Engineer: The target is a putative bacterial toxin-antitoxin system toxin component of the PIN family. Its site is mostly helical, and the binder is a 66-residue minibinder.

Target sequence: MPPKLKVVLDTNVLVSGFINPLGPPGRILKALRQKKFVLVTTPSINQEILTVLNRPRLQYKYGLREHLFDAAFILWEEAQVIPDPAEVKVSRDPDDNKFLAAARAGSANYLVTGDINDLLILGRYENTRIVSPAQFMDLLTDPDFGTK

Starting binder: RDFKELREKNRRFIGYLREALAGLYPEWARMSPEDILQDEWVRSQLARFLRYRYGFSDEDVAEFLQ

Structure prediction before any mutation:
């Protein structure tokens, strides 16, 4: 059986997927739970996601305790957690560079982000394609997904 | 009998859960994973995942969470 593709998801994709299951980020999380790809992440990325999910505005609005449990399970039990890698200086936004660093260190095939200005505009970083959530959902429905 | 490896994995998971819910349960920072596992809500969530993700029977869940 060919190895599953490795994917880095940026913080907003994961947070949006936990909050709203019906949009592209939510559908990506469903595909992750169905083991259609391997999530690659780091402790720093995981900590950022959970920091955002712990914000009071989100907790009040979305009934968050069960979501935090589910997030912790995905982020630490199902994902491939790699050690925080050395910094890269590709994007002018330092917060974006950790996803590029994780993608390089984890040999990710894809980085999924909605960040047009700092990440999507790059198109690719080394061997990693940078795609939007909608583009990634199109790839997931392609019969050839996972063969490369 | 085959629970040894899964319990070890669960212990690590409870450690991560402690950090993940630190905003809601700051008192967990001073608790061991074994103490946190006694929390009834934690046990109910683990039971849900054991049934849903691992296909455990009710008996297996009860034995695992003993």
């Amino acid at each position: 059986m060919p190895p599953k593709l490795k994917v880095v998801l940026d913080t907003n994709v994961l947070v949006s997927g936990f909050i709203n299951p019906l949009g592209p980020p939510g559908r990506i999380l469903k595909a992750l739970r169905q083991k259609k790809f391997v999530l690659v992440t780091t402790p720093s990325i995981n900590q950022e996601i959970l920091t955002v999910l712990n914000r009071p505005r989100l907790q009040y609005k979305y009934g968050l305790r069960e979501h935090l449990f589910d997030a912790a399970f995905i982020l630490w039990e199902e994902a491939q957690v790699i050690p925080d890698p050395a910094e890269v200086k590709v994007s002018r936004d330092p917060d974006d560079n950790k996803f590029l660093a994780a993608a390089r260190a984890g040999s990710a095939n894809y980085l999924v982000t909605g960040d047009i200005n700092d990440l999507l505009i790059l198109g690719r970083y080394e061997n990693t394609r940078i795609v939007s959530p909608a583009q990634f959902m199109d790839l997931l429905t392609d019969p050839d997904f996972g063969t490369k | 009998r085959d629970f040894k490896e899964l319990r070890e994995k669960n212990r690590r998971f409870i450690g991560y859960l402690r950090e993940a819910l630190a905003g809601l349960y700051p008192e967990w920072a001073r608790m061991s994973p074994e103490d946190i596992l006694q929390d009834e809500w934690v046990r109910s969530q683990l039971a849900r995942f054991l049934r849903y993700r691992y296909g455990f029977s009710d008996e297996d869940v009860a034995e695992f969470l003993q």

Analyst: Structures and binding effects here are model predictions, so experiments might show something different. The target presents aromatic Phe69, Phe73 and Trp76 beside acidic Glu66, Asp70, Glu77 and Glu78. The binder meets them mainly with its first and fourth helices.

Engineer: Edits are all in the binder, each trial building on the parent, the best design so far. Is Gln45→Asn deleterious to binding?

Analyst: No, it is predicted to be advantageous, and becomes the parent. Both amides pack on target Phe69. The shorter one may let the binder settle differently, since its Lys9 and Phe13 now reach target Trp76 and its Tyr16 reaches Ala72, though some other contacts lapse.

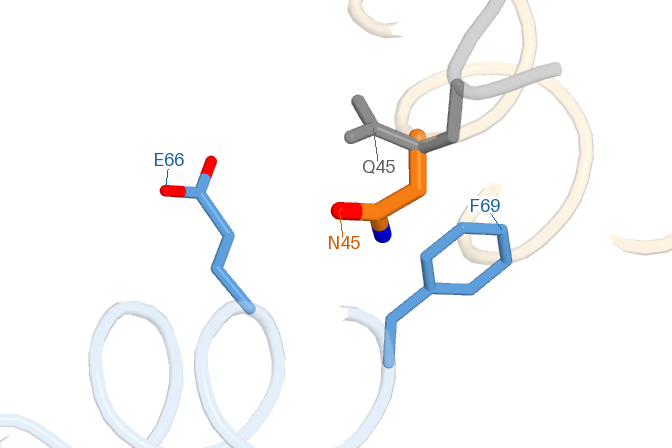
Gln45→Asn near target Glu66 and Phe69, with the old side chain gray, the new one orange and target residues blue. Only one of the repeated predictions is pictured each time, with dashes for its possible hydrogen bonds; a bond that most other predictions lack is treated as absent in the text.

Engineer: Assess whether Phe13→Tyr/Tyr16→Arg/Leu17→Gly damages binding.

Analyst: It does; predicted binding suffers badly, with no reliable placement. The original residues cover target Phe69, Ala72, Phe73 and Trp76. Added polarity and a helix-loosening glycine could each hurt.

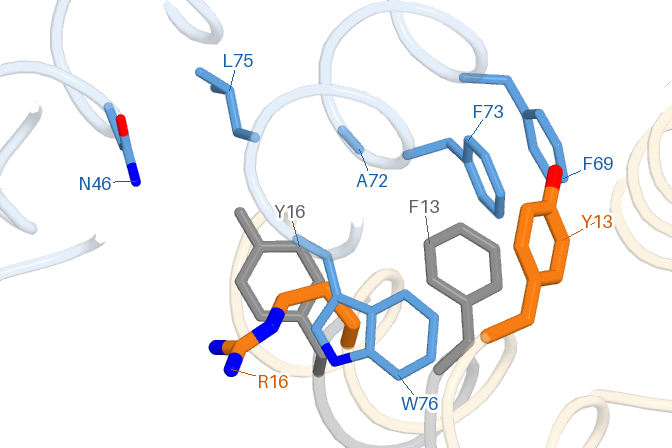
Phe13→Tyr and Tyr16→Arg laid onto the parent's pose, near target Phe69, Phe73 and Trp76.

Engineer: Is binding better after Tyr16→Ile/Asn45→Trp/Arg48→Lys, or not?

Analyst: It's predicted to be far worse, and the docking is uncertain. The edits disturb packing on target Ala72, Trp76 and Phe69 and a salt bridge to Asp70 all at once, so none can be singled out.

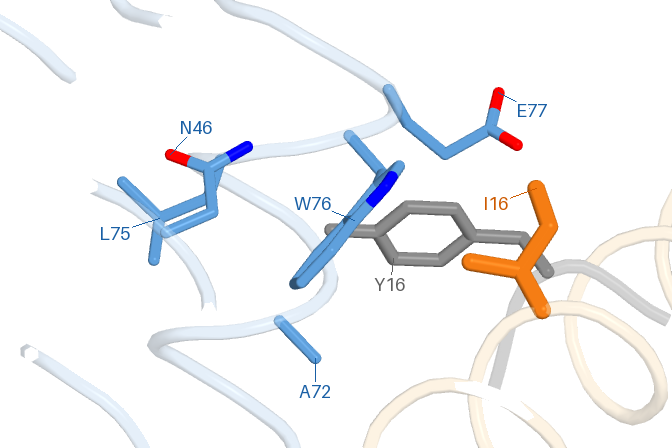
Tyr16→Ile near target Ala72 and Trp76.

Engineer: Is the Leu21→Val variant predicted to be the better binder?

Analyst: No, predicted far worse. Valine still touches target Leu68, but binder Lys9 and Phe13 lose Trp76, and Tyr16 loses Ala72. A shorter, beta-branched side chain may seat the first helix less well.

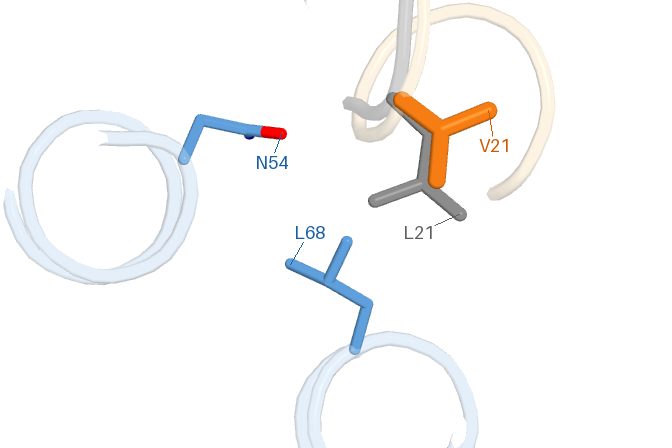
Leu21→Val near target Asn54 and Leu68, with the old binder laid onto the new pose.

Engineer: Gain, loss or no change from Trp41→Ala?

Analyst: A large predicted loss, leaving no dependable pose. The tryptophan lies against target Arg65 and Phe69 and hydrogen-bonds to Arg65's backbone. A methyl group can replace neither role, which suggests this is an anchor.

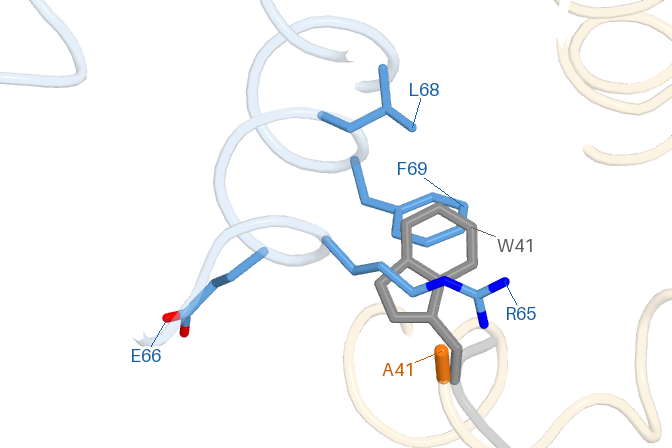
Trp41→Ala near target Arg65 and Phe69.

Engineer: Is Tyr16→Val deleterious?

Analyst: Yes, deleterious in the prediction. Tyrosine spans target Ala72 and Trp76, while valine reaches only Trp76, which binder Lys9 and Phe13 no longer touch. The broad ring probably holds this patch together.

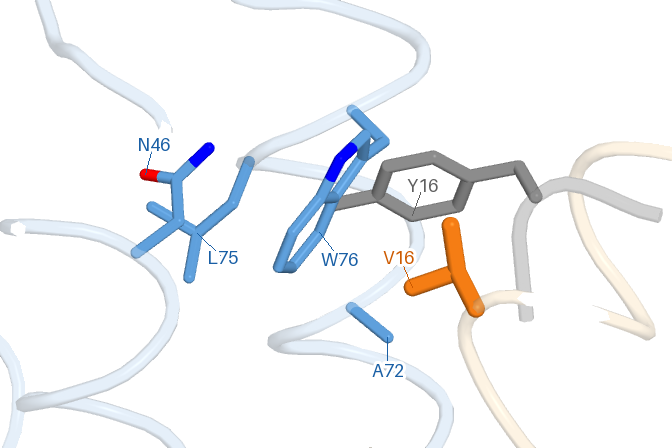
Tyr16→Val near target Ala72 and Trp76.

Engineer: Assess whether Asn10→Met damages binding.

Analyst: It doesn't; predicted binding improves, making this the parent. Asparagine has no lasting target contact, whereas methionine packs on target Phe73, likely because a long, flexible, nonpolar chain suits that ring. Binder Arg48 also picks up target Glu66.

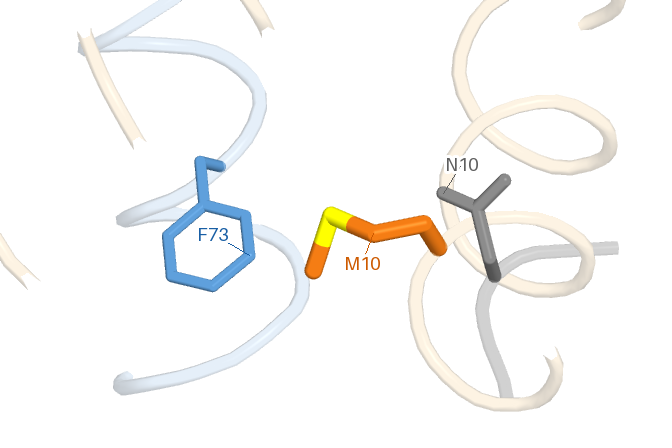
Asn10→Met beside target Phe73.

Engineer: Is binding better after Met10→Glu/Tyr25→Lys/Asn45→Gln?

Analyst: No, it's modelled as much worse, without a trustworthy pose. A charge replaces the methionine on target Phe73, the tyrosine hydrogen-bonding to target Arg65 becomes a positive residue, and the earlier asparagine edit is undone. Any could contribute.

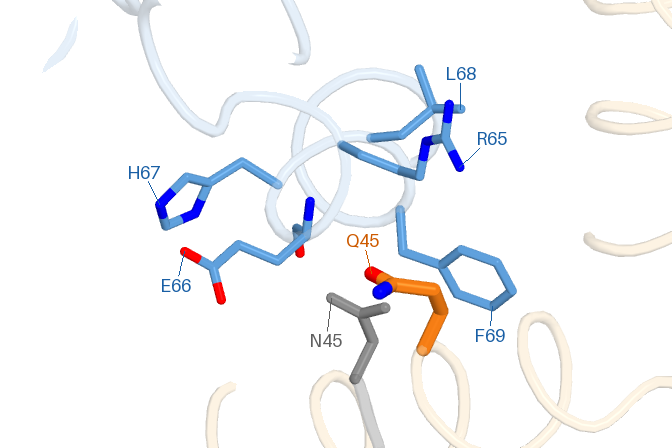
Asn45→Gln near target Glu66 and Phe69.

Engineer: Is Glu8→Ala/Asp39→Glu/Phe49→Leu predicted to make the better binder?

Analyst: Yes, predicted better, and all three carry forward. Binder positions 8 and 39 have no persistent target contact before or after. Leu49 keeps target Phe69 and Phe73 but leaves Asp70, and binder Tyr25 gains a hydrogen bond to target Asn54. This trial alone can't divide the credit.

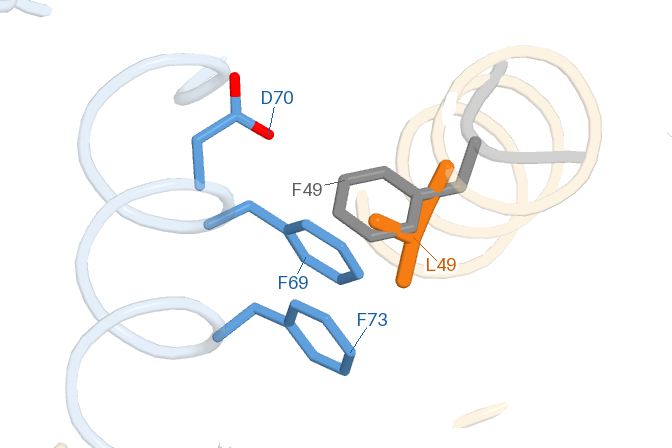
Phe49→Leu near target Phe69, Asp70 and Phe73.

Engineer: Gain, loss or no change from Arg48→Tyr?

Analyst: A large loss, as computed. Arginine forms salt bridges with target Glu66 and Asp70, while tyrosine rests on His67 instead. That acidic pair apparently needs a positive partner.

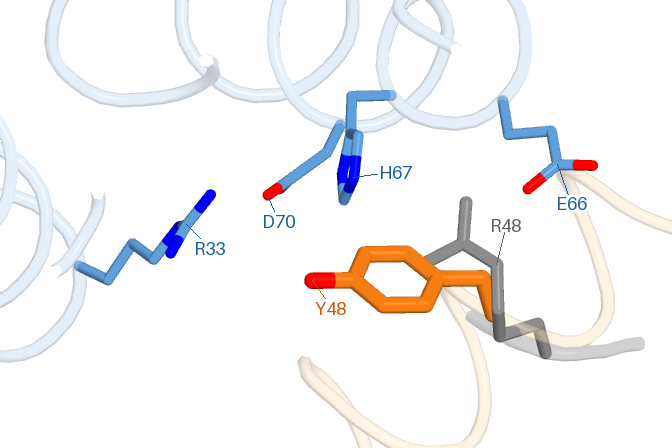
Arg48→Tyr near target Glu66, His67 and Asp70.

Engineer: Is Leu49→Phe deleterious?

Analyst: Yes, it is predicted to weaken binding. This isolated reversal supports leucine's part in the earlier gain. Both residues pack on target Phe69 and Phe73, so the contacts don't explain the preference.

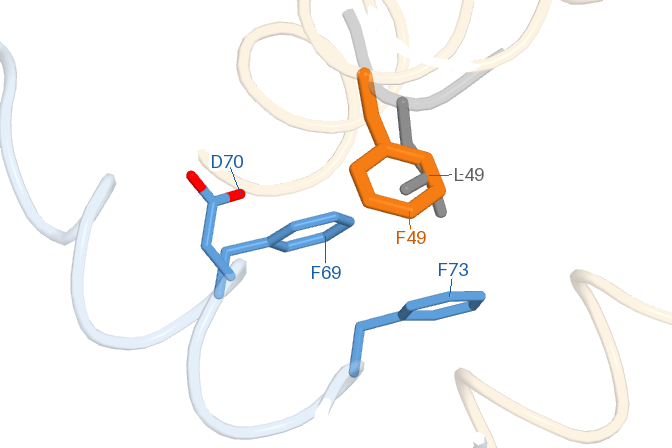
Leu49→Phe near target Phe69 and Phe73.

Engineer: Assess whether Leu49→Glu damages binding.

Analyst: It does; expected binding suffers severely. Glutamate keeps target Phe73, loses Phe69 and brings a negative charge close to Asp70. Repulsion and poorer nonpolar packing are the likely costs.

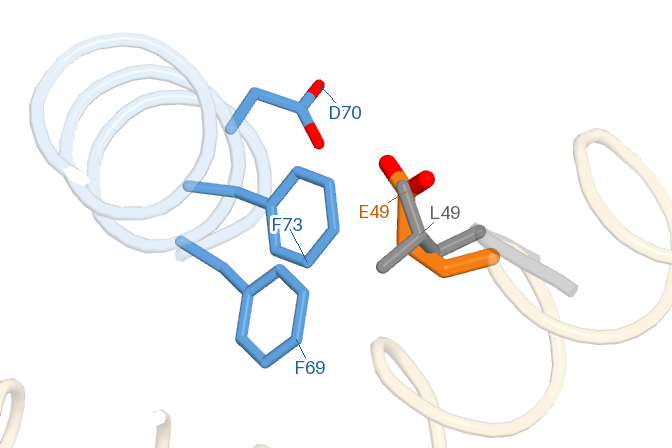
Leu49→Glu near target Phe69, Asp70 and Phe73.

Engineer: Is binding better after Arg12→Asn, or not?

Analyst: Not better; it's predicted to be about the same, so the parent stays. Either residue only grazes target Trp76, suggesting little rests on this side chain.

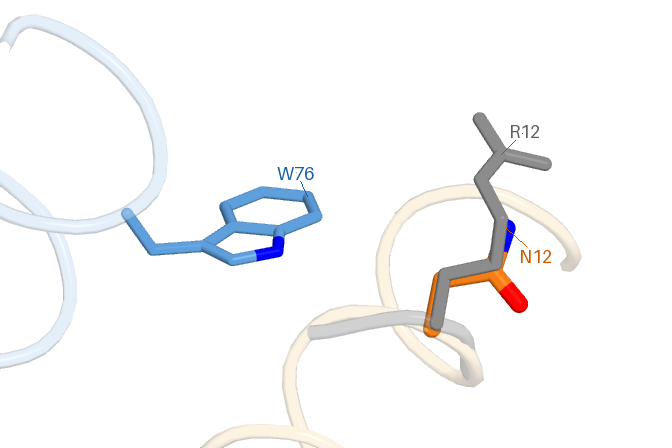
Arg12→Asn beside target Trp76.

Engineer: Is the Ala20→Val/Leu46→Phe/Tyr54→Gln variant predicted to bind better?

Analyst: No, predicted worse. Val20 and Phe46 turn marginal contacts into packing on target Leu50 and Phe69, respectively, while Gln54 gives up a faint touch on Phe73. Meanwhile binder Met10 loses target Phe73, Leu21 loses Leu50, and Tyr25 loses its hydrogen bond to Asn54. The added bulk may displace more useful contacts.

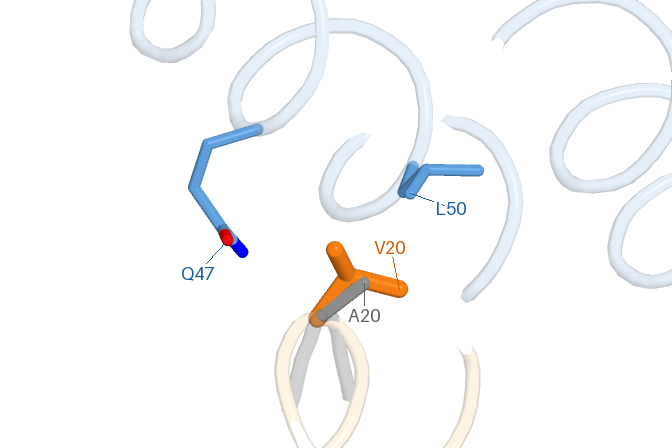
Ala20→Val near target Gln47 and Leu50.

Engineer: Gain, loss or no change from Lys9→Phe/Asn45→Asp/Leu46→Arg?

Analyst: A large predicted loss, and the pose moves. Phe9 finds nonpolar contacts but forfeits lysine's salt bridge to target Glu77. Asp45 trades a hydrogen bond to the backbone of target Leu64 for ones to Leu68 and Phe69, and Arg46 leans on Phe69. Binder Met10 and Phe13 both leave target Phe73. No single edit can take the blame.

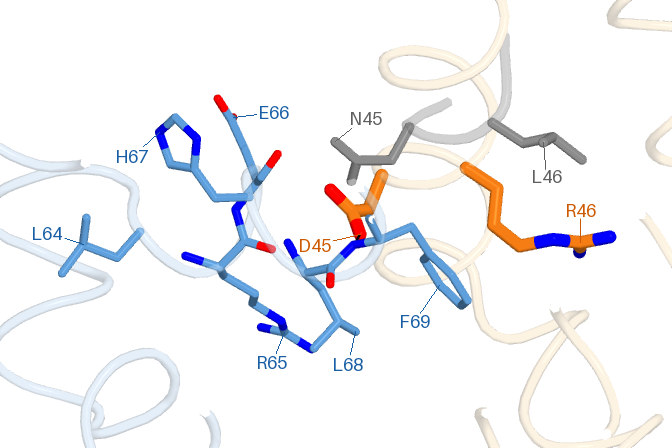
Asn45→Asp and Leu46→Arg near target Leu64, Glu66, Leu68 and Phe69.

Engineer: Is Tyr16→Arg deleterious?

Analyst: Yes, strongly so in the prediction. Like valine, arginine keeps target Trp76 but misses Ala72. Binder Lys9 and Phe13 again lose Trp76, and Lys9's salt bridge to target Glu77 breaks. Length alone seems no substitute for the ring.

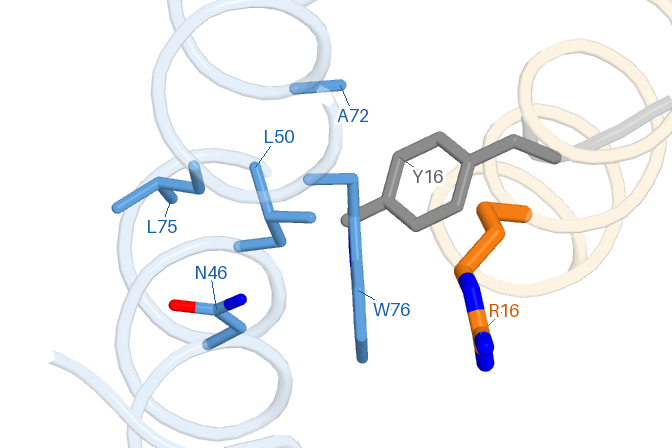
Tyr16→Arg near target Ala72 and Trp76.

Engineer: Assess whether Ala22→Ser damages binding.

Analyst: It doesn't; modelled binding improves, and this becomes the parent. Neither residue holds a contact with the target, but nearby binder Leu24 now packs on target Thr51, and Tyr25 on Asn54. The effect is presumably indirect, perhaps a small adjustment where the first helix ends.

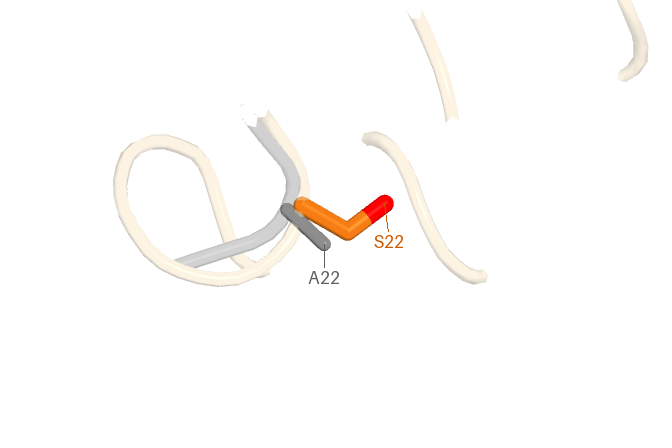
Ala22→Ser, with no target residue close enough to be drawn.

Engineer: Is binding better after Phe13→Leu?

Analyst: No, it's predicted to be worse. Phenylalanine reaches target Phe69, Ala72, Phe73 and Trp76. Leucine keeps Ala72 and Phe73 and adds Glu77, but lets go of the other rings, and binder Lys9 loses its salt bridge. It appears too small to span this aromatic cluster.

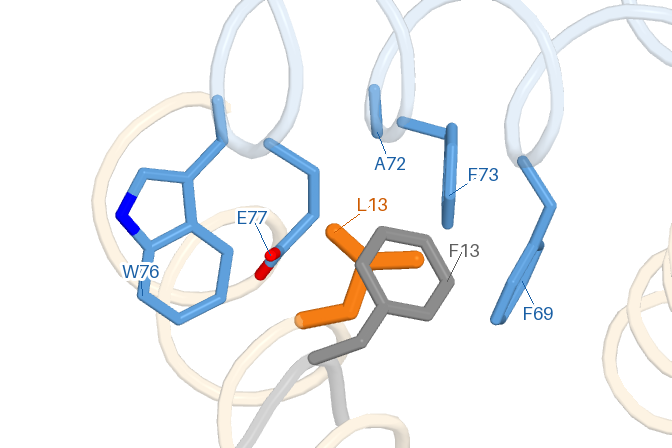
Phe13→Leu near target Phe69, Ala72, Phe73, Trp76 and Glu77.

Engineer: Which design is best overall?

Analyst: The one carrying Glu8→Ala/Asn10→Met/Ala22→Ser/Asp39→Glu/Gln45→Asn/Phe49→Leu. It is predicted to bind far better than the start, with a confidently modelled interface.

Final binder: RDFKELRAKMRRFIGYLREALSGLYPEWARMSPEDILQEEWVRSNLARLLRYRYGFSDEDVAEFLQ

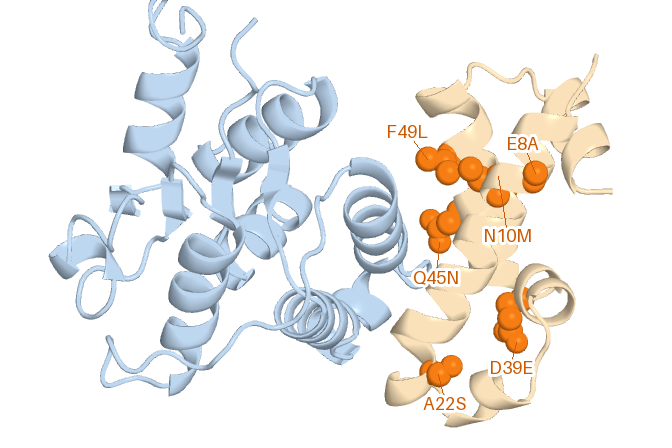
The final complex, with the target pale blue, the binder pale orange and side chains that differ from the start as orange spheres.

Engineer: What does this target want from a binder?

Analyst: The predictions favor close nonpolar cover for target Phe69, Phe73 and Trp76. On the binder, that means aromatic rings at Phe13, Tyr16 and Trp41, a flexible chain at Met10, and leucine rather than phenylalanine at 49. Binder Leu17 adds packing on target Phe69, and Leu21 on Leu50 and Leu68.

Around that core, they favor the short amide of binder Asn45, which hydrogen-bonds to the backbone of target Leu64, and positive Arg48 facing target Glu66 and Asp70. Binder Lys9 and Arg53 also pair with target acids, and Tyr25 hydrogen-bonds to target Asn54 and Arg65, though no trial isolates these residues. Ser22 seems to help indirectly.

They disfavor smaller side chains at binder positions 13, 16, 21 and 41, arginine at 16, giving up the charge at 48, and an acid at 49, next to target Asp70.